Binding a small helical protein to a Nudix hydrolase domain

An exposed stretch of protein strands and loops is an awkward thing to bind. Its nonpolar side chains lie among polar and charged ones that are already well served by water, so a partner must cover the former while compensating the latter for any water it displaces. Here such a surface belonged to a Nudix hydrolase domain-containing protein, and the partner was an 88-residue minibinder.

Target sequence: MRDASVVLALDANDLVALLSADFPHHGGEYLFLPGGRREAGETPLDCARRELREEAGVAAEQWHLLGSHLITLGSTARVHIYEARGLALGAQELTETEQDFKLMWWPMSDALQAVHEGRFLLPAGPLALLLADRRRTA

Starting binder sequence: MEKRKKQFEFMANIIARMPPLVVKKGLSAEILEYYLKLNKSALADYIGEENADKLIKETVDFYDKNPEKREELAERFKERLKELYEAQ

The predicted pose of the binder on its target:
Amino acid sequence: MRDASVVLALDANDLVALLSADFPHHGGEYLFLPGGRREAGETPLDCARRELREEAGVAAEQWHLLGSHLITLGSTARVHIYEARGLALGAQELTETEQDFKLMWWPMSDALQAVHEGRFLLPAGPLALLLADRRRTA
Amino acid sequence: MEKRKKQFEFMANIIARMPPLVVKKGLSAEILEYYLKLNKSALADYIGEENADKLIKETVDFYDKNPEKREELAERFKERLKELYEAQ
């Protein structure tokens, strides 16, 4: 299992880039952050930059590592969670398996409420939002 | 079909939170337009590009020209969006 990077991209007014898609196996539509598995030769930050550009069509000038966490008991793979700011918007470059991903920009307060409502597919999104929120209010 | 309508209603409710955010923060019509355009792709998936542009323009024009009625924007946006979706 390879490392992954996940990106919480925030604009100047605290809108966040969120993806949604239908996951019939899990009974419906779920939210997730831009992210994916590291490719050969990438640093965790290289992976984060690439995934944000591909999945949200966004480049960012400022990057902050929020945390790096083990994924499962049986693997050494980590998820590296970044906050990205200073955004430049462009077009998504979704792969064939990602064509149903919908990009939306949400107020961060609504994204945090969605964490409490259990609407995220994977734990990295909730963790990124909570870590970033704590950093803002500290 | 039923799943798609539920997905539409979910999207509509989320995007309809943009106007109250702009009103609460006292932001300009240009910022409202920017936020609605950030979500244009999601709108267009359900109502088409032309209708998405029309809806954004109508909403921004109302905000700009009716400062005393800005609290009505979220409901007006949702109603108009549903009309455009159902007219498809």
């Amino acid at each position: 299992m390879r490392d992954a990077s996940v990106v919480l991209a925030l604009d100047a007014n605290d809108l966040v880039a969120l993806l949604s898609a239908d996951f019939p196996h899990h009974g419906g539509e779920y939210l997730f952050l831009p992210g994916g598995r590291r490719e050969a030769g990438e640093t965790p930050l290289d992976c984060a930059r690439r995934e944000l550009r591909e999945e949200a069509g966004v480049a960012a000038e400022q990057w902050h590592l929020l945390g790096s966490h083990l994924i499962t008991l049986g693997s050494t793979a980590r998820v590296h969670i970044y906050e990205a700011r200073g955004l430049a918007l462009g077009a998504q470059e979704l792969t064939e398996t990602e064509q149903d991903f919908k990009l939306m920009w949400w107020p961060m307060s609504d994204a945090l409420q969605a964490v409490h409502e259990g609407r995220f597919l994977l734990p990295a999104g909730p963790l990124a939002l909570l870590l970033a929120d704590r950093r803002r209010t500290a | 079909m039923e799943k798609r309508k539920k997905q539409f209603e979910f999207m509509a409710n989320i995007i309809a939170r943009m106007p109250p955010l702009v009103v609460k923060k006292g932001l300009s019509a240009e910022i409202l337009e920017y936020y609605l355009k950030l979500n244009k792709s999601a709108l267009a998936d359900y109502i088409g590009e032309e209708n998405a542009d029309k809806l954004i323009k109508e909403t921004v024009d109302f905000y700009d020209k009716n400062p005393e009625k800005r609290e009505e924007l979220a409901e007006r946006f949702k109603e108009r969006l549903k009309e455009l979706y159902e007219a498809q």

All structures were predicted by computer, and each effect was calculated at the modelled interface rather than measured. In every round, a mutation was made in the incumbent, the best design so far, and judged against it. The starting binder could not be placed reliably on the target.

Round 1. Q7Y, in the binder's first helix, sent computed binding down. The mutation exchanged a flexible amide for a bulky aromatic ring, but neither version had a dependable position on the target, so no contact could explain the decline. The starting design remained the incumbent.

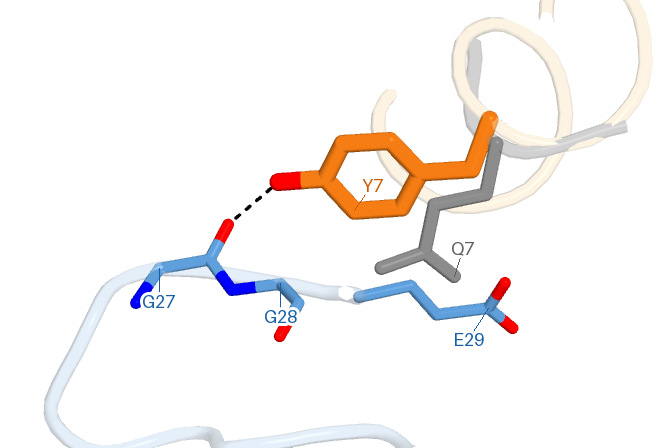
Q7Y near target G27, G28 and E29, with the old binder laid onto the new pose, the old side chain in gray, the new one in orange and target residues in blue. Here and below, any dashes link polar atoms that lie close in one sampled model; the text goes by what most predictions agree on, which may be fewer bonds.

Round 2. With I14V, also in the first helix, computed binding stayed about level. Valine kept the branched, nonpolar character of isoleucine while being a carbon shorter. The binder's placement was uncertain both before and after, and I14 was retained.

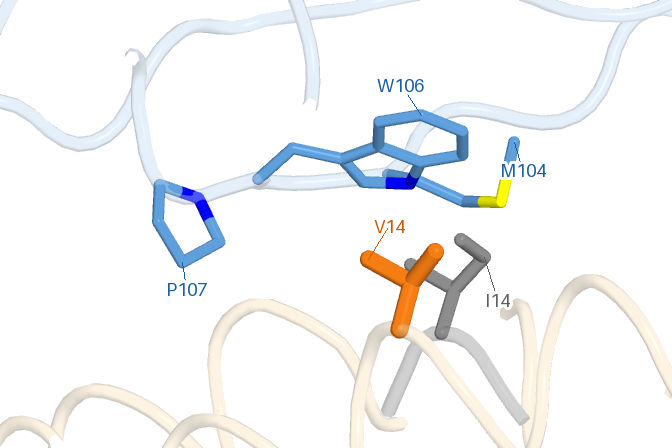
I14V with target M104, W106 and P107.

Round 3. Y35Q, in the second helix, made little difference to computed binding. Whereas the tyrosine had no trustworthy contacts in the starting model, the glutamine rested against target N13 and L15. Acquiring identifiable neighbors did not in itself amount to an advantage, and the mutation was set aside.

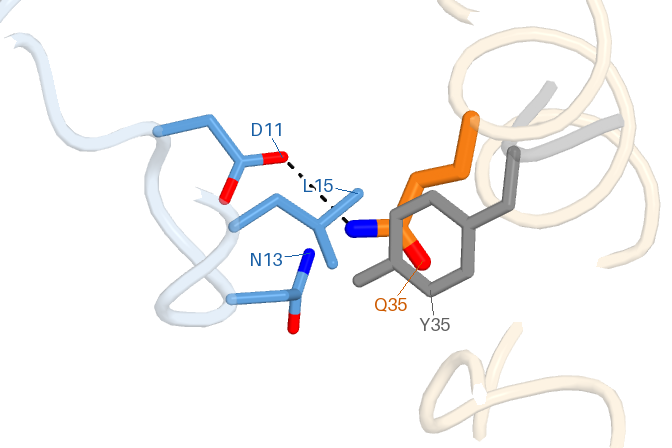
Y35Q with target D11, N13 and L15.

Round 4. Y35H left computed binding essentially unchanged. The histidine lay against target N13 and L15, as the glutamine had, and also formed a hydrogen bond to N13. Such a bond may do little more than replace one made with water. The incumbent kept its tyrosine.

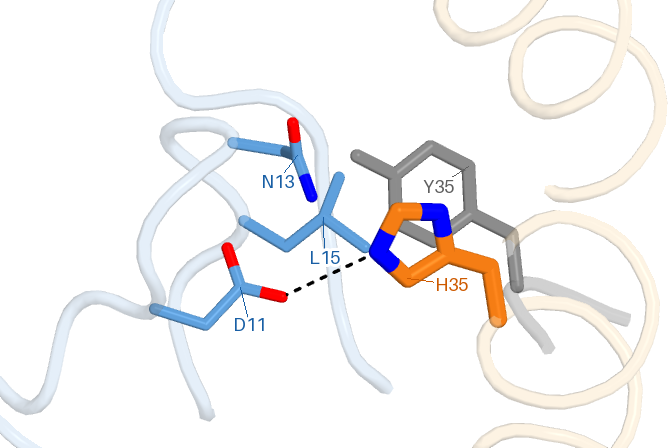
Y35H beside target D11, N13 and L15.

Round 5. After F10E, in the first helix, computed binding went up sharply. The previously unsettled binder now had a defined position, with E10 lying against target W106 and forming a salt bridge with target R119. The carboxylate also came close to the like charge of target E29. Pairing with the arginine plausibly outweighed that repulsion and helped fix the binder's orientation, in a way unavailable to phenylalanine. F10E was carried forward.

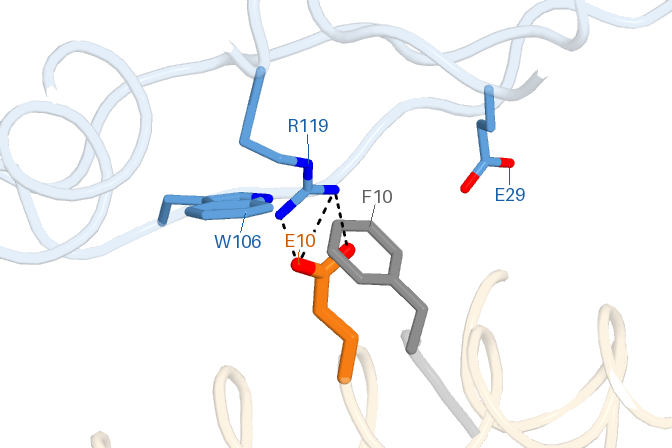
F10E with target E29, W106 and R119.

Round 6. L38F, in the second helix, drove computed binding far down. The leucine had nestled against target W105, but with phenylalanine the complex could no longer be modelled with confidence. The larger, flat ring may have been unable to fit where the leucine did, although both are hydrophobic. L38 stayed.

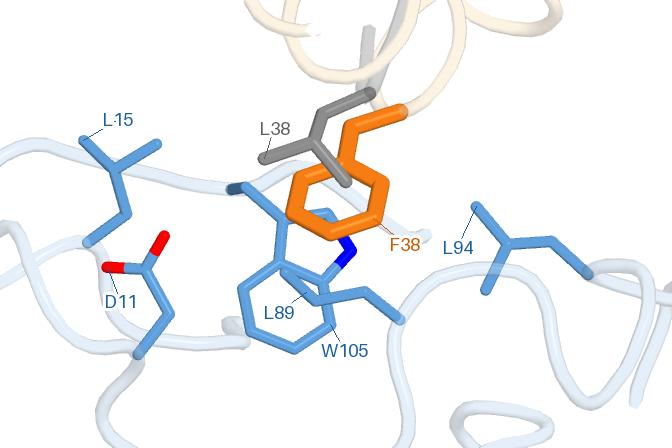
L38F with target D11, L15, L89, L94 and W105.

Round 7. Computed binding fell steeply with D45M, farther along the second helix. The aspartate had formed a salt bridge with target K102, whereas methionine merely leaned on that lysine. Binder Y46 gained a hydrogen bond to K102, but binder Q7 lost its hydrogen bond to target E29, and binder E10 and N39 lost their packing against target W106 and W105, respectively. The charge pair had apparently helped align the wider interface, and D45 was kept.

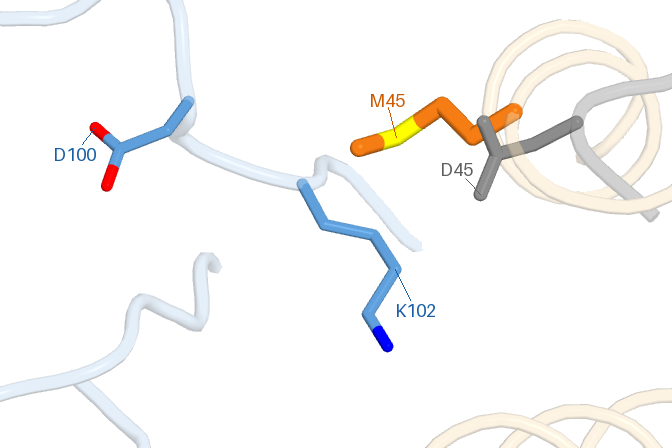
D45M beside target D100 and K102.

Round 8. N39F, in the second helix, brought computed binding down by a wide margin. The asparagine had fitted against target M104 and W105 while hydrogen bonding to the backbone of W105. The mutant had no reliable placement. Phenylalanine's side chain could not supply that bond, which suggested that the target strand needed a polar partner here, though added bulk may also have mattered. The mutation was discarded.

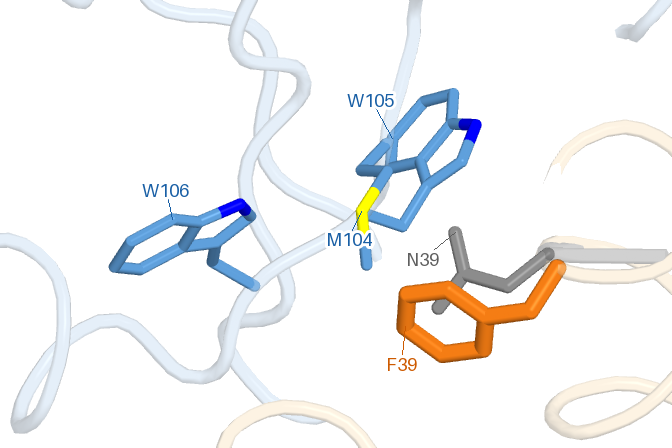
N39F, with the variant laid onto the earlier design's pose, near target M104, W105 and W106.

Round 9. Y34N, also in the second helix, took computed binding up. The tyrosine had touched target L89, while the smaller asparagine made no consistent contact with the target. The contacts therefore did not explain the gain, but they did show that this ring's packing was dispensable in the model. Y34N joined F10E in the new incumbent.

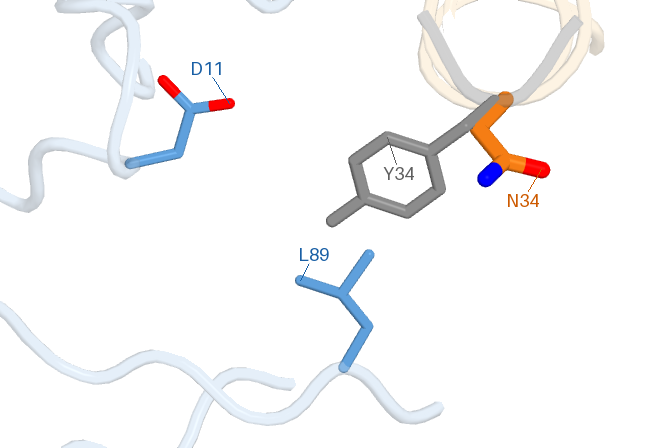
Y34N with target D11 and L89.

Round 10. With L21Q, in the first helix, computed binding dropped markedly. The leucine had only grazed target N13 and L15, and the glutamine lay against target D14 instead. Binder V22 picked up a contact with N13, but binder R17 and M18 both parted from target P107, and M18 also left L15. Despite its light touch, the leucine seemed to help seat this part of the helix, and it was retained.

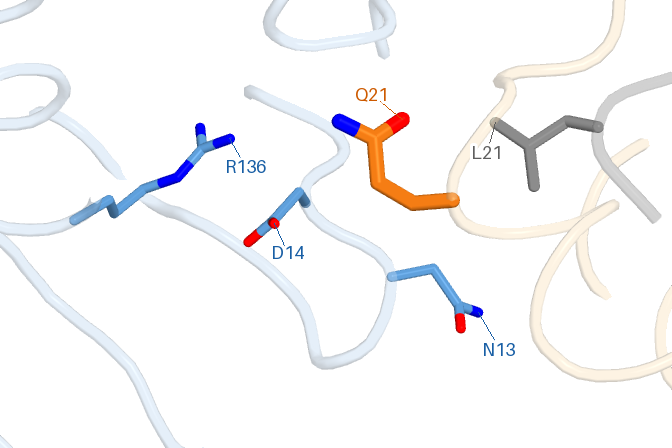
L21Q, with the old binder laid onto the new pose, near target N13, D14 and R136.

Round 11. M18Y, in the same helix, sent computed binding far down. The methionine had lain against the nonpolar side chains of target L15 and P107, and its replacement left the binder without a credible docking position. A slender, flexible chain probably conformed to that surface better than a rigid ring bearing a hydroxyl. The incumbent stood.

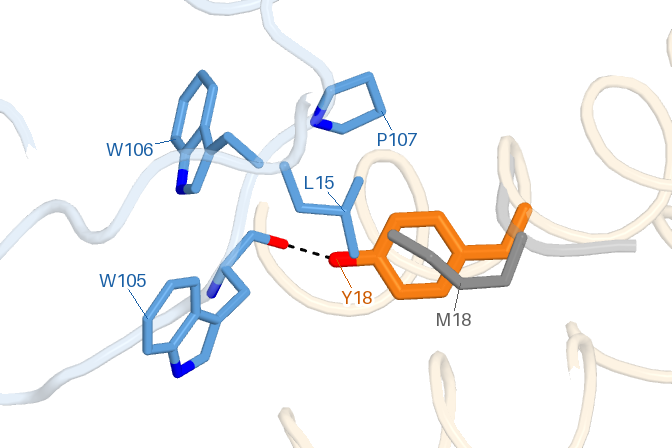
M18Y with target L15, W105, W106 and P107.

Round 12. Computed binding went down heavily after L21E. The leucine's faint contact with target N13 and L15 gave way to a glutamate with no lasting partner, and the binder shifted on the target. Binder R17 lost target P107, binder M18 lost target L15, and binder K25 lost target N13. As with glutamine, the cost seemed to come from unseating the neighbors, and the mutation was dropped.

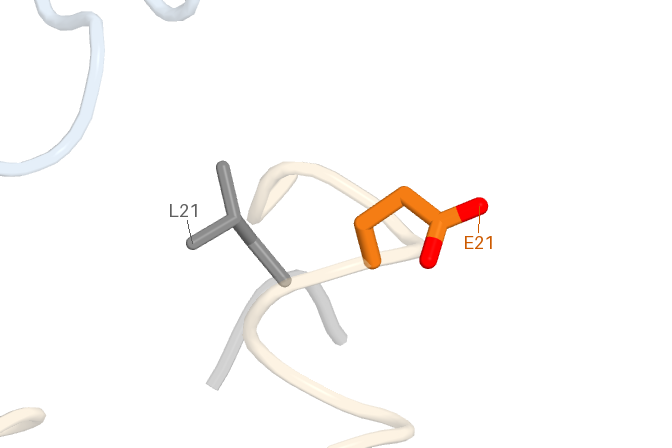
L21E, with the old binder laid onto the new pose and no target residue close enough to be drawn.

Round 13. L21F produced a large fall in computed binding. Phenylalanine pressed more fully against target N13 and L15 than leucine had, yet binder R17, K25 and N39 lost their packing against target P107, N13 and M104, respectively. Hydrophobicity alone was evidently insufficient. Since amide, acidic and aromatic replacements had all disturbed other contacts, leucine's particular size and shape probably mattered, and L21 remained.

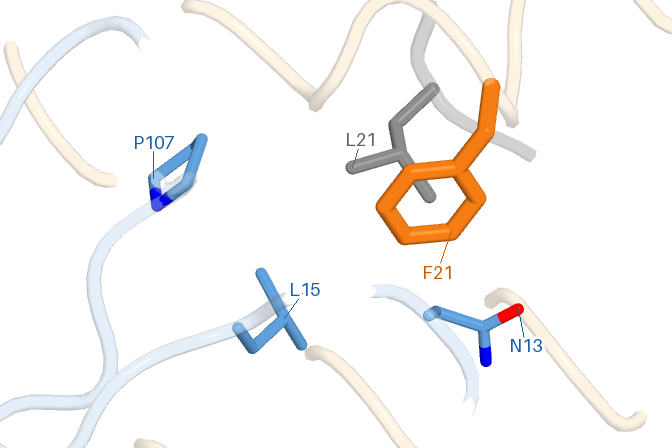
L21F with target N13, L15 and P107.

Round 14. M11L, in the first helix, pulled computed binding down sharply. Both side chains touched target M104, but in the mutant binder I14 and I15 no longer did, and binder R17 came away from target P107. Leucine's branching may have kept the helix from settling closely around M104, preserving its own contact at the expense of others. M11 was kept.

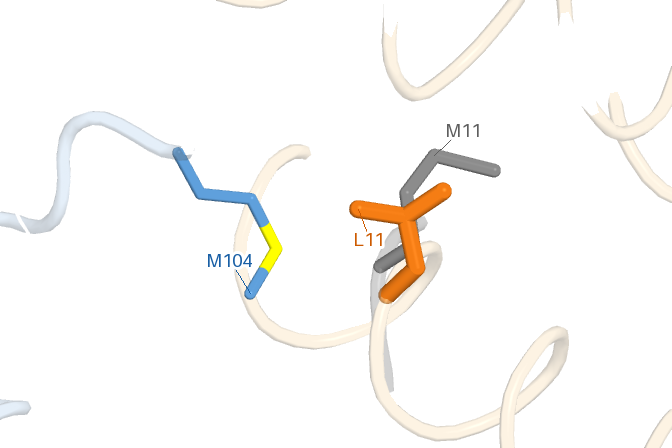
M11L beside target M104.

Round 15. With Q7R, in the first helix, computed binding went up. The glutamine had rested against target E29, and arginine preserved that contact while adding a salt bridge. Binder L38 lost its contact with target L89, apparently a tolerable cost. A positive charge, which neither glutamine nor the earlier tyrosine offered, probably suited E29 and may have eased its repulsion of binder E10. Q7R was carried forward.

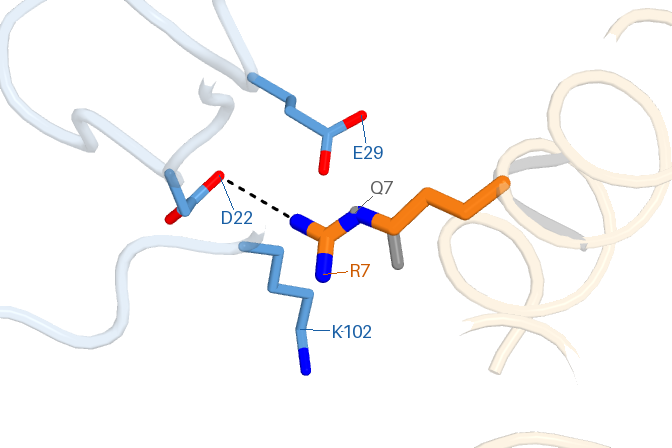
Q7R with target D22, E29 and K102.

Round 16. N39M, in the second helix, took computed binding a long way down. The asparagine had still been touching target M104 and W105 and bonding to the W105 backbone, whereas the mutant could not be positioned with any certainty. A flexible nonpolar chain had now fared as poorly as a rigid ring, strengthening the inference that the compact, hydrogen-bonding amide was important. N39 stayed.

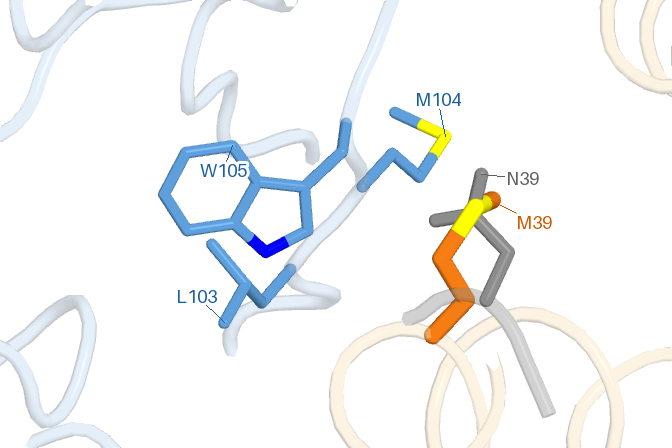
N39M with target L103, M104 and W105.

Round 17. After R17P, in the first helix, computed binding plunged. The arginine had lain along target P107 and D110 and formed a salt bridge with D110. With proline, no dependable complex emerged. The mutation removed the charge and probably distorted the helix too, since proline lacks a backbone amide hydrogen, but the two effects could not be separated. The incumbent was unchanged.

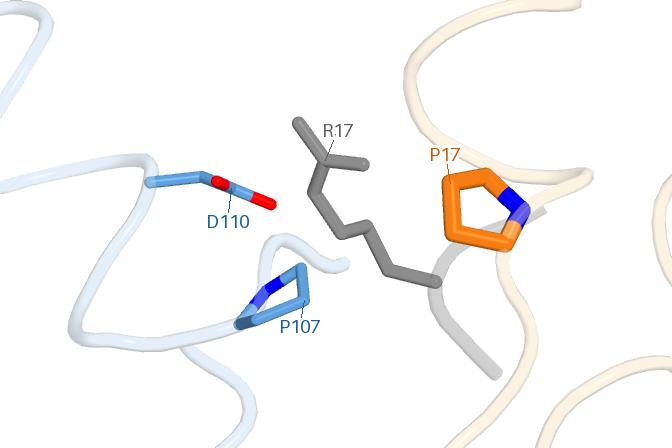
R17P beside target P107 and D110.

The best design was the incumbent established in round 15, carrying Q7R, F10E and Y34N. Its computed binding was far above that of the starting binder, and its interface was predicted with confidence.

Final binder sequence: MEKRKKRFEEMANIIARMPPLVVKKGLSAEILENYLKLNKSALADYIGEENADKLIKETVDFYDKNPEKREELAERFKERLKELYEAQ

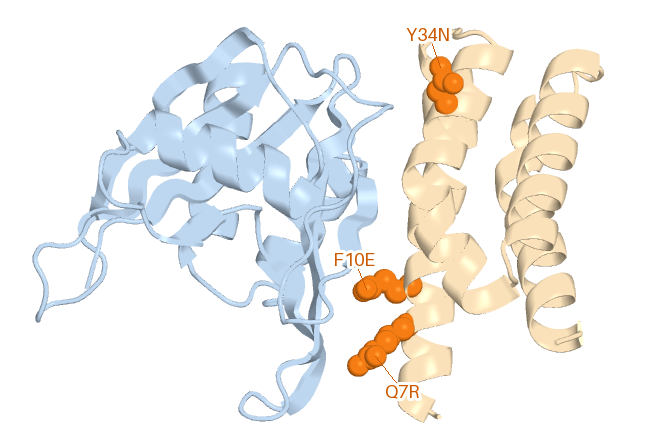
The whole final complex, with the target in pale blue, the binder in pale orange and the side chains changed by Q7R, F10E and Y34N as orange spheres.

The predictions favored a closely fitted nonpolar center over target L15 and the stretch from M104 to P107. Binder M11, I14, I15 and A42 gathered around M104, binder M18 and L21 covered L15, and binder L38 met W105. Shape appeared to count as much as hydrophobicity, with unbranched methionine preferred at binder positions 11 and 18, and leucine at 21 and 38.

Around that center, the models favored complementary charges: binder R7 opposite target E29, binder E10 opposite target R119, binder R17 opposite target D110, and binder D45 opposite target K102. They also favored a small amide at binder position 39 to engage the backbone of target W105. Binder Y35 hydrogen bonded to target D11 and N13 in the final model, although replacing it in the starting design had changed little, and binder position 34 needed no target contact.

The predictions argued against aromatic rings at binder positions 7, 18, 21, 38 and 39, polar replacements for L21, nonpolar replacements for N39 or D45, and proline at position 17. Computed binding was best served by side chains that matched the nearby target chemistry while leaving the central packing in place.